# Editing a minibinder against a DinB family protein

The target is a DinB family protein from Mucilaginibacter.

Target sequence: MENLLQLQYQNIQGARDALFSYCSNMASAHLFKPVAEFNNNTIVSLMVHSANTYLHWLVFFDTQHPVEYFNDEDIKSIEQIRAIYQKIDEQVAMFLDKYKADYTQPITQYPRSRKALLNTTPLQLFTHVITHEFHHKGQILTMSRLMGYIPADTDVIRT

Starting binder: MKRFTLNLYLFELDEDGSEAANEARAVIRQALREYNKNGPIAAAKYFLKNITPLVAKYGSEFLKEAIEDLEDLLEEAEKAQ

Computed backbone of the complex, before any changes:
């Protein structure tokens, strides 16, 4: 039986799949179009940034070992984005399994770049990355509306 | 200089829309090109030379911290020769 955070991540994955299916029906040129209102980000660059945020907090911060960030310039399709997120799923599974005895246990580590010592928990780290992903999901949907699309339902509960 | 360090800086600047961040990203991307062409010491020297005026111009605390990290790494690498 999977624990509550593992089940919660399955809900995140469901909404993510709906977003990817919606975006896969968009013209390819629009997925890679810079949008001035979003610092010239593209839909794909935000998807890659969200994946890198999982690596940053759940792998680099947690282990203190360098990670290989994904480069959005290497991405040509939503199928490559799906492949990136399959790798993210593996890291999320490892992180949630590592801390399954107590998701509220303290973690004290320096963030990179000479920052002050950070006191956090596995629950806070997980909450940070899943909510950050959904923040960018909202941006992606808004960018697609600016391009003239009508978004599909990408909520966790889809009716 | 490690490629990871330059990519970490890009990640940390990724959502920052300021002119300072825009200019810093351009320097970091060119430093990555120097890395690929001429190796890590050349990349570190390029980065430190070209990022330092941006600290003076914008006063960015992030850029000051990045300079300190890379100066230490460059000194260590040069001593190892």
């Amino acid at each position: 039986m999977e624990n509550l955070l593992q089940l919660q991540y399955q809900n995140i994955q469901g909404a993510r799949d709906a977003l990817f299916s919606y975006c896969s029906n968009m013209a390819s040129a629009h997925l890679f179009k810079p949008v001035a209102e979003f610092n010239n980000n593209t839909i794909v660059s935000l998807m890659v940034h969200s994946a890198n945020t999982y690596l940053h907090w759940l792998v680099f911060f947690d282990t203190q070992h360098p990670v290989e960030y994904f480069n959005d310039e290497d991405i040509k399709s939503i199928e490559q984005i799906r492949a990136i997120y399959q790798k993210i799923d593996e890291q999320v599974a490892m992180f949630l399994d590592k801390y399954k005895a107590d998701y509220t246990q303290p973690i004290t580590q320096y963030p990179r770049s000479r920052k002050a010592l950070l006191n956090t928990t596995p629950l806070q780290l997980f909450t940070h990355v899943i909510t950050h992903e959904f923040h960018h999901k909202g941006q992606i949907l808004t960018m697609s509306r600016l391009m003239g699309y009508i978004p599909a339902d990408t909520d966790v509960i889809r009716t | 200089m490690k490629r990871f360090t330059l990519n970490l800086y890009l990640f940390e600047l990724d959502e920052d829309g300021s002119e300072a961040a825009n200019e810093a990203r351009a320097v970091i991307r060119q430093a990555l090109r120097e890395y690929n062409k001429n190796g890590p010491i050349a990349a570190a020297k390029y980065f430190l030379k070209n990022i330092t005026p941006l600290v003076a111009k914008y006063g960015s605390e992030f850029l000051k911290e990045a300079i300190e990290d890379l100066e230490d790494l460059l000194e260590e690498a040069e001593k190892a020769q």

All structures and binding effects described here are predicted by computation, not measured.

## D14K

What happens to binding in the D14K mutant? It likely goes up, and the edit is kept. In binder helix 1, D14 hydrogen-bonds to target H49. K14 still rests against H49 but bonds to target N41 and S45 instead. Longer reach or the removal of a negative charge may explain the gain.

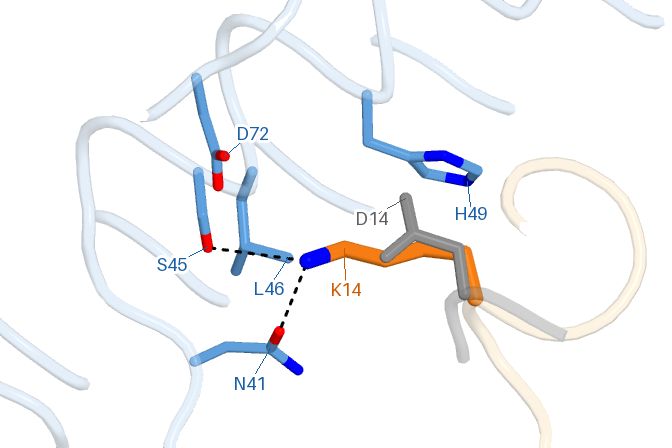
D14K, with the old side chain in gray, the new in orange, and target residues including N41, S45 and H49 in blue. These views use one predicted model apiece and draw its polar contacts as dashes; some don't hold up in repeat predictions, and the text doesn't count them.

## N7Q and D69Y

What is the expected effect of adding N7Q and D69Y? They are expected to enhance binding, and both carry forward. In helix 1, N7 only grazes target Y69, whereas the longer Q7 lies against it and hydrogen-bonds to its backbone. In helix 4, binder position 69 gives up a salt bridge to target R114. Elsewhere, binder R3 and R29 gain salt bridges to target E68 and D72, respectively. Neither edit can be credited alone.

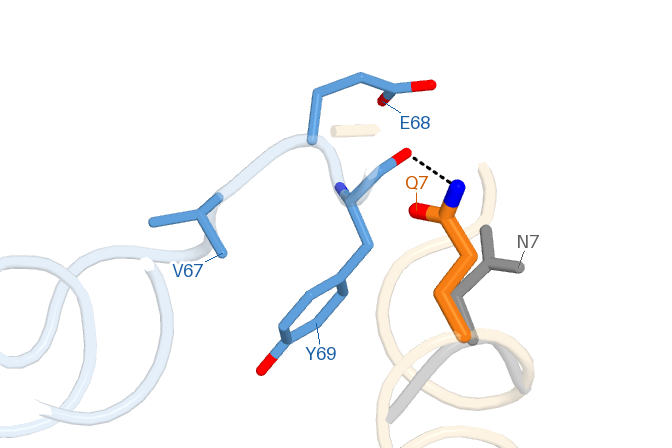
N7Q beside target V67, E68 and Y69.

## F4E and E65D

How would binding shift if the binder took on F4E and E65D? It would likely weaken, so both are dropped. F4, in helix 1, nestles among target F60, P66, V67 and Y69, while E4 touches only P66. Binder L8 also loses contacts, though D65 in helix 4 meets target R114. A charge probably suits the hydrophobic patch poorly, but the edits are not separated here.

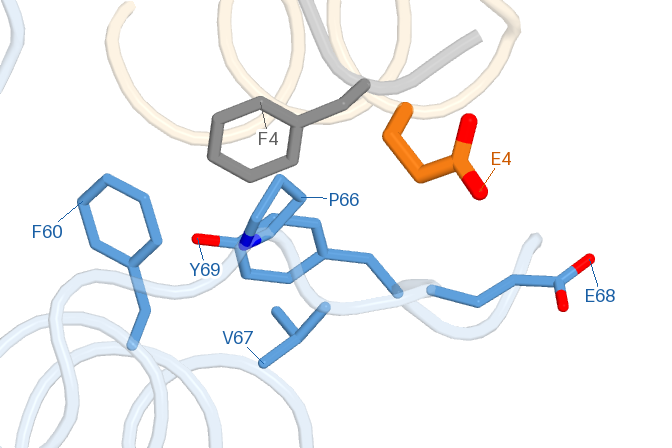
F4E beside target F60, P66, V67 and Y69.

## F4I

How does the F4I mutant bind compared with the best design so far? It is predicted to bind more weakly, so F4 stays. Isoleucine keeps target P66 and V67 but loses F60 and Y69. Being hydrophobic seems insufficient without the reach of the aromatic ring.

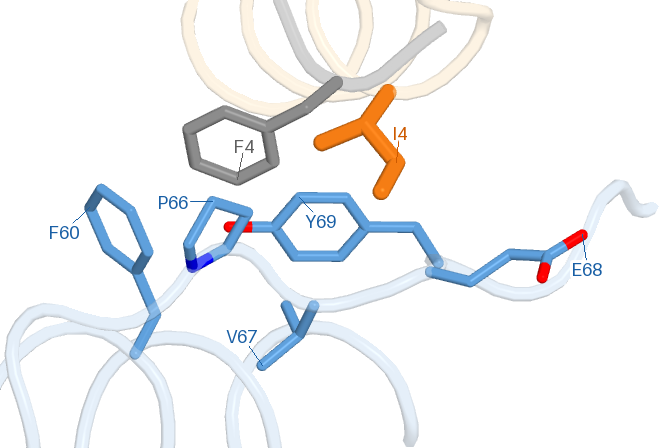
F4I beside target F60, P66, V67 and Y69.

## E15D

If E15D were made, would binding suffer? No, it is predicted to hold about steady, and E15 is retained. From a binder loop, E15 hydrogen-bonds to target H49, H132 and H136. The shorter D15 bonds to target N39 and N41 instead, while binder K14 loses its bond to N41. The new partners, with added contacts at target R114, may offset the losses.

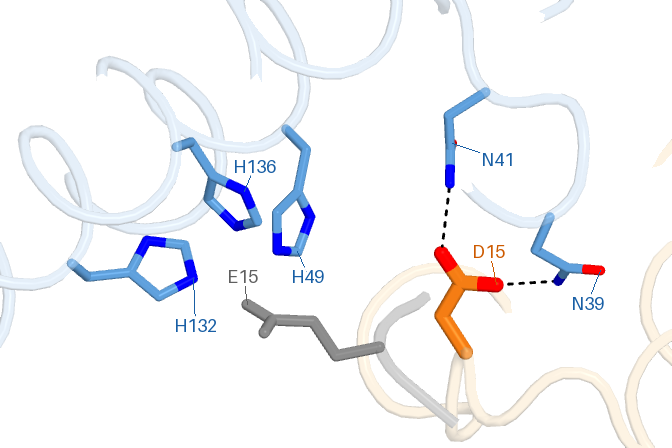
E15D among target N39, N41, H49, H132 and H136.

## R33L

Is the R33L mutant expected to keep, gain or lose binding? It is likely to keep it, and the edit is not adopted. Leucine removes a salt bridge from helix 2 to target E73. That bridge may matter little, or a new one between binder E75 and target R114 may compensate.

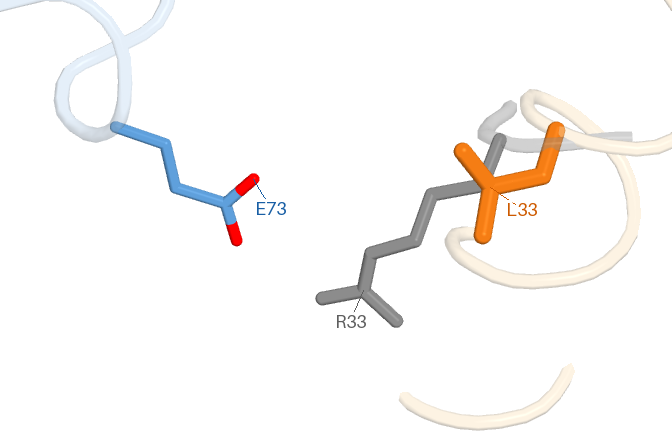
R33L near target E73.

## G17E

What happens to binding with G17E? It likely goes up, and this mutant becomes the best design so far. Glycine in the binder loop hardly reaches target N39, whereas glutamate supplies a side chain that rests against it, a plausible source of the gain.

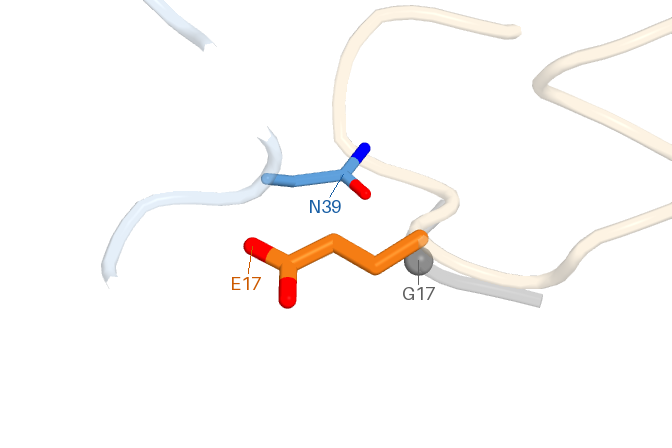
G17E near target N39.

## K14Q

What effect should we expect from K14Q? Essentially none is expected, so K14 stays. Glutamine loses the hydrogen bond to target S45 but keeps the bond to N41 and the contact with H49. A long polar side chain apparently suffices without a positive charge.

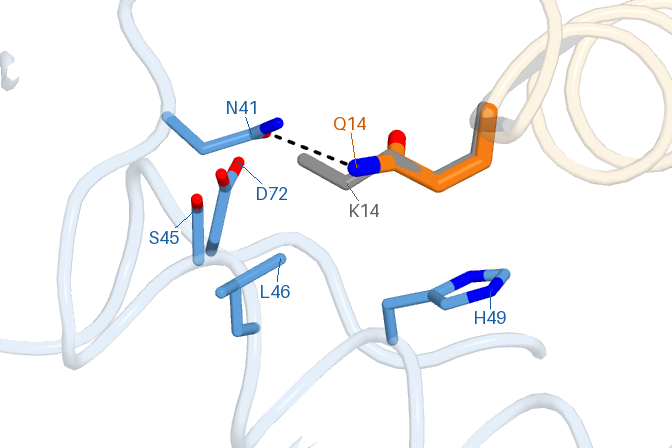
K14Q beside target N41, S45 and H49.

## R29K

How would binding shift with R29K? It would probably not shift, and R29 remains. This helix 2 arginine forms salt bridges with target D72 and E73, while lysine only brushes E73. The contacts do not explain why that loss is tolerated, though the retained positive charge may help.

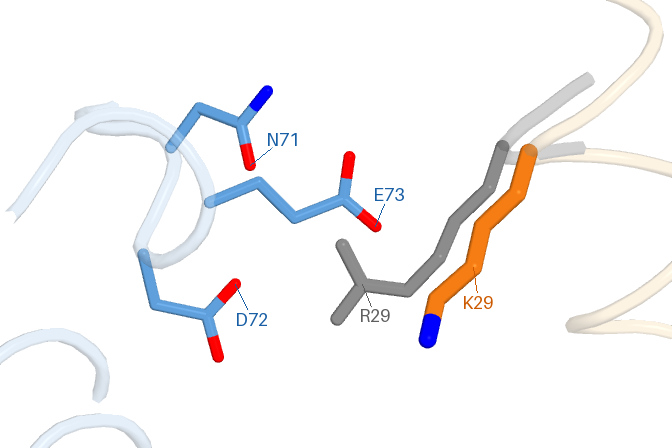
R29K near target N71, D72 and E73.

## A20E

How does the A20E mutant compare with the best design so far? It is predicted to bind about equally well, and the edit is left out. Neither side chain at this helix 2 position makes lasting contact with the target, which fits the outcome.

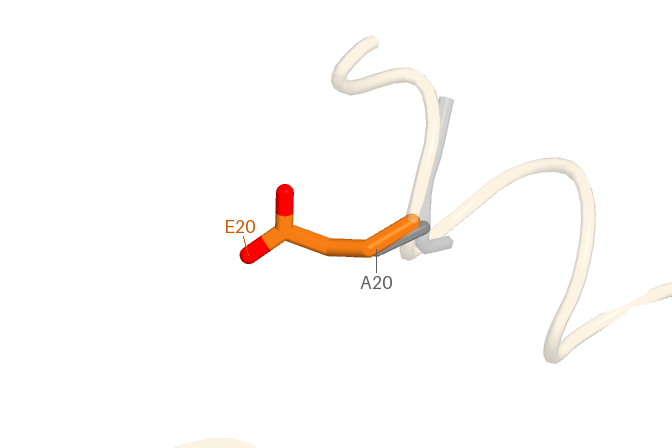
A20E, with no target residue close enough to draw.

## F62I and Y69D

If F62I and Y69D were made, would binding suffer? No, it is predicted to improve, and both helix 4 edits are kept. Binder Y69, which by now hydrogen-bonds to target R112, reverts to an aspartate that bonds to target S113 and forms a salt bridge with R114. I62 grazes target R112, where F62 has no lasting contact, and binder Y9 also gains contact with R112. An acid plausibly suits this basic loop, but either edit could be responsible.

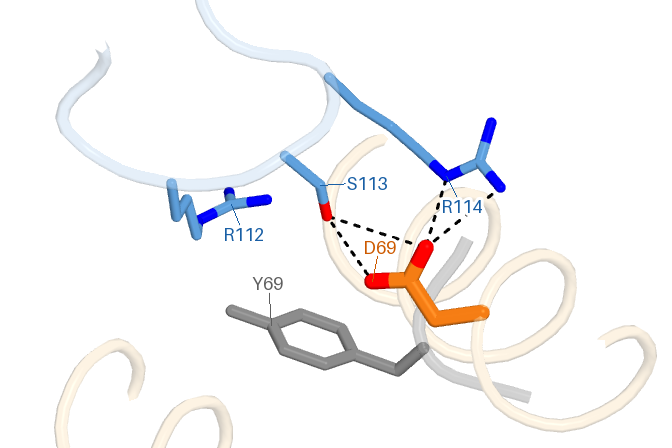
Binder Y69D beside target R112, S113 and R114.

## L8V and D16A

Should the mutant with L8V and D16A keep, gain or lose binding? It is likely to lose a great deal, and both edits are discarded. L8 in helix 1 sits against target Y69 and R112, while the shorter valine only skims H56 and Y69. Binder loop position 16 scarcely meets target N39 either way, but neighboring E15 loses its packing against target H136. Poorer packing, an altered loop or both could account for the drop.

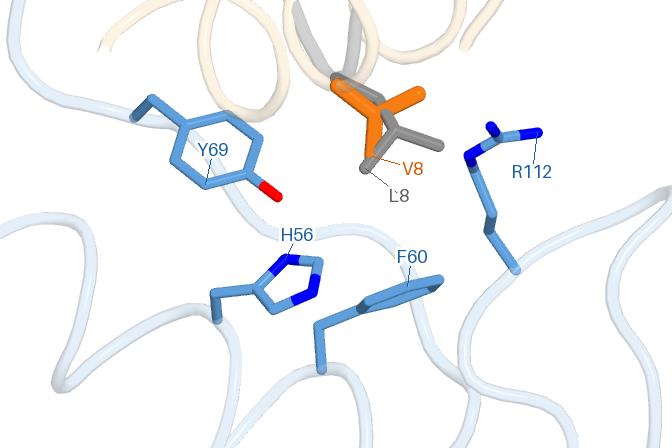
L8V among target H56, F60, Y69 and R112.

## K2V

What happens to binding in the K2V mutant? It likely goes up, and V2 carries forward. Neither residue at this helix 1 position holds a target contact, so the effect is presumably indirect. Binder Q7 trades a hydrogen bond to target E68 for one to the target Y69 backbone, and binder Y9 loses its bond to target R112. These shifts offer no clear explanation.

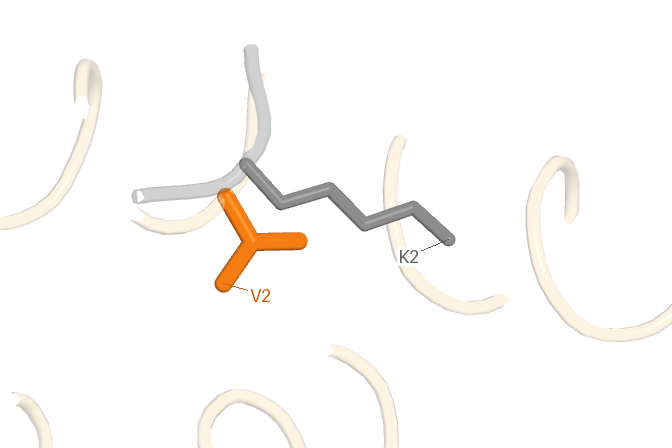
K2V, with no target residue near enough to show.

## E17L and R29Q

What is the expected effect of E17L with R29Q? They are expected to diminish binding, so neither is kept. L17 touches target N39 as E17 does, but neutral Q29 cannot form the salt bridges to target D72 and E73. Losing the positive charge is a plausible cause, although the loop leucine may contribute.

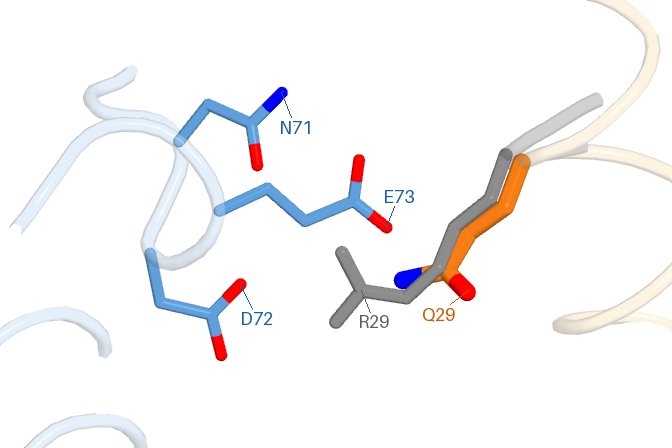
R29Q near target N71, D72 and E73.

## E15Y

How would binding shift if the binder took on E15Y? It would likely weaken, so E15 stays. Tyrosine keeps hydrogen bonds to target H132 and H136 but loses H49, and binder K14 lets go of target S45. Since aspartate is tolerated, this site may prefer an acid to a bulky neutral ring.

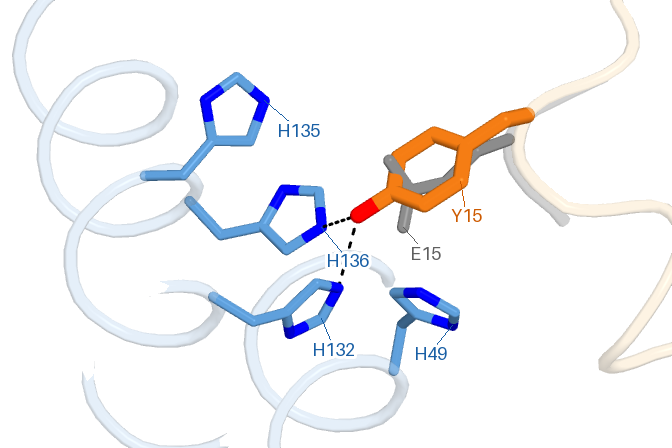
E15Y among target H49, H132, H135 and H136.

## E15N and E68Y

How does the mutant with E15N and E68Y compare with the best design so far? It is predicted to bind more weakly and is set aside. N15 loses the hydrogen bonds to the target histidines. In helix 4, binder Y68 still touches target R114 but lacks the glutamate's salt bridge and backbone hydrogen bond. Each edit removes an acid, and either loss could matter.

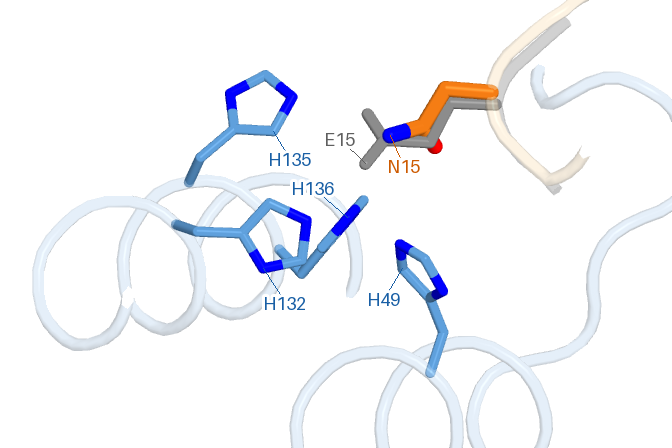
E15N among target H49, H132, H135 and H136.

## What the target wants from a binder

The best design overall carries K2V, N7Q, D14K, G17E and F62I, and is predicted to bind far better than the start, with a confidently modelled interface.

Final binder: MVRFTLQLYLFELKEDESEAANEARAVIRQALREYNKNGPIAAAKYFLKNITPLVAKYGSEILKEAIEDLEDLLEEAEKAQ

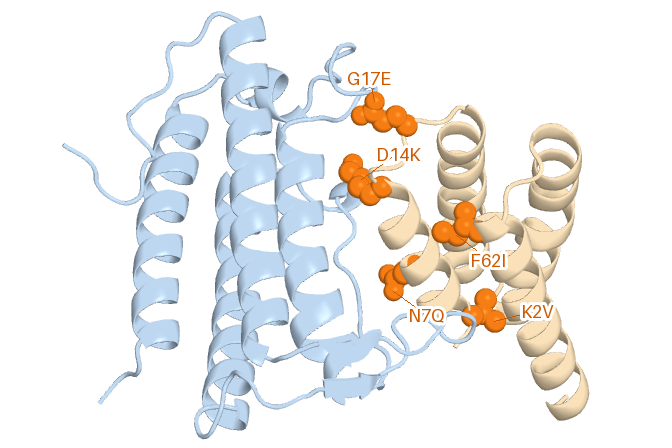
The final complex, with the target pale blue, the binder pale orange and side chains that differ from the start as orange spheres.

The predictions favor large hydrophobic side chains along binder helix 1. Aromatic F4 spans the patch around target F60 and Y69, L8 reaches target Y69 and R112, and the unedited F11 lies against target H49, N52, T53, H56 and Y69. Beside them, binder Q7 bonds to the target backbone, and position 14 does best with a long polar residue such as lysine or glutamine.

In the binder loop, the predictions favor an acid at 15, near the target histidines, and glutamate over glycine at 17. They also appear to favor complementary charges elsewhere: a positive residue at binder 29 facing target D72 and E73, and acids at binder 65, 68, 69 and 72 facing target R112 and R114.

They argue against isoleucine at binder position 4 and tyrosine at 15. On the less certain evidence of paired edits, they also discourage an acid at 4, shortening L8 together with D16, and removing the charge at 15, 17, 29 or 68.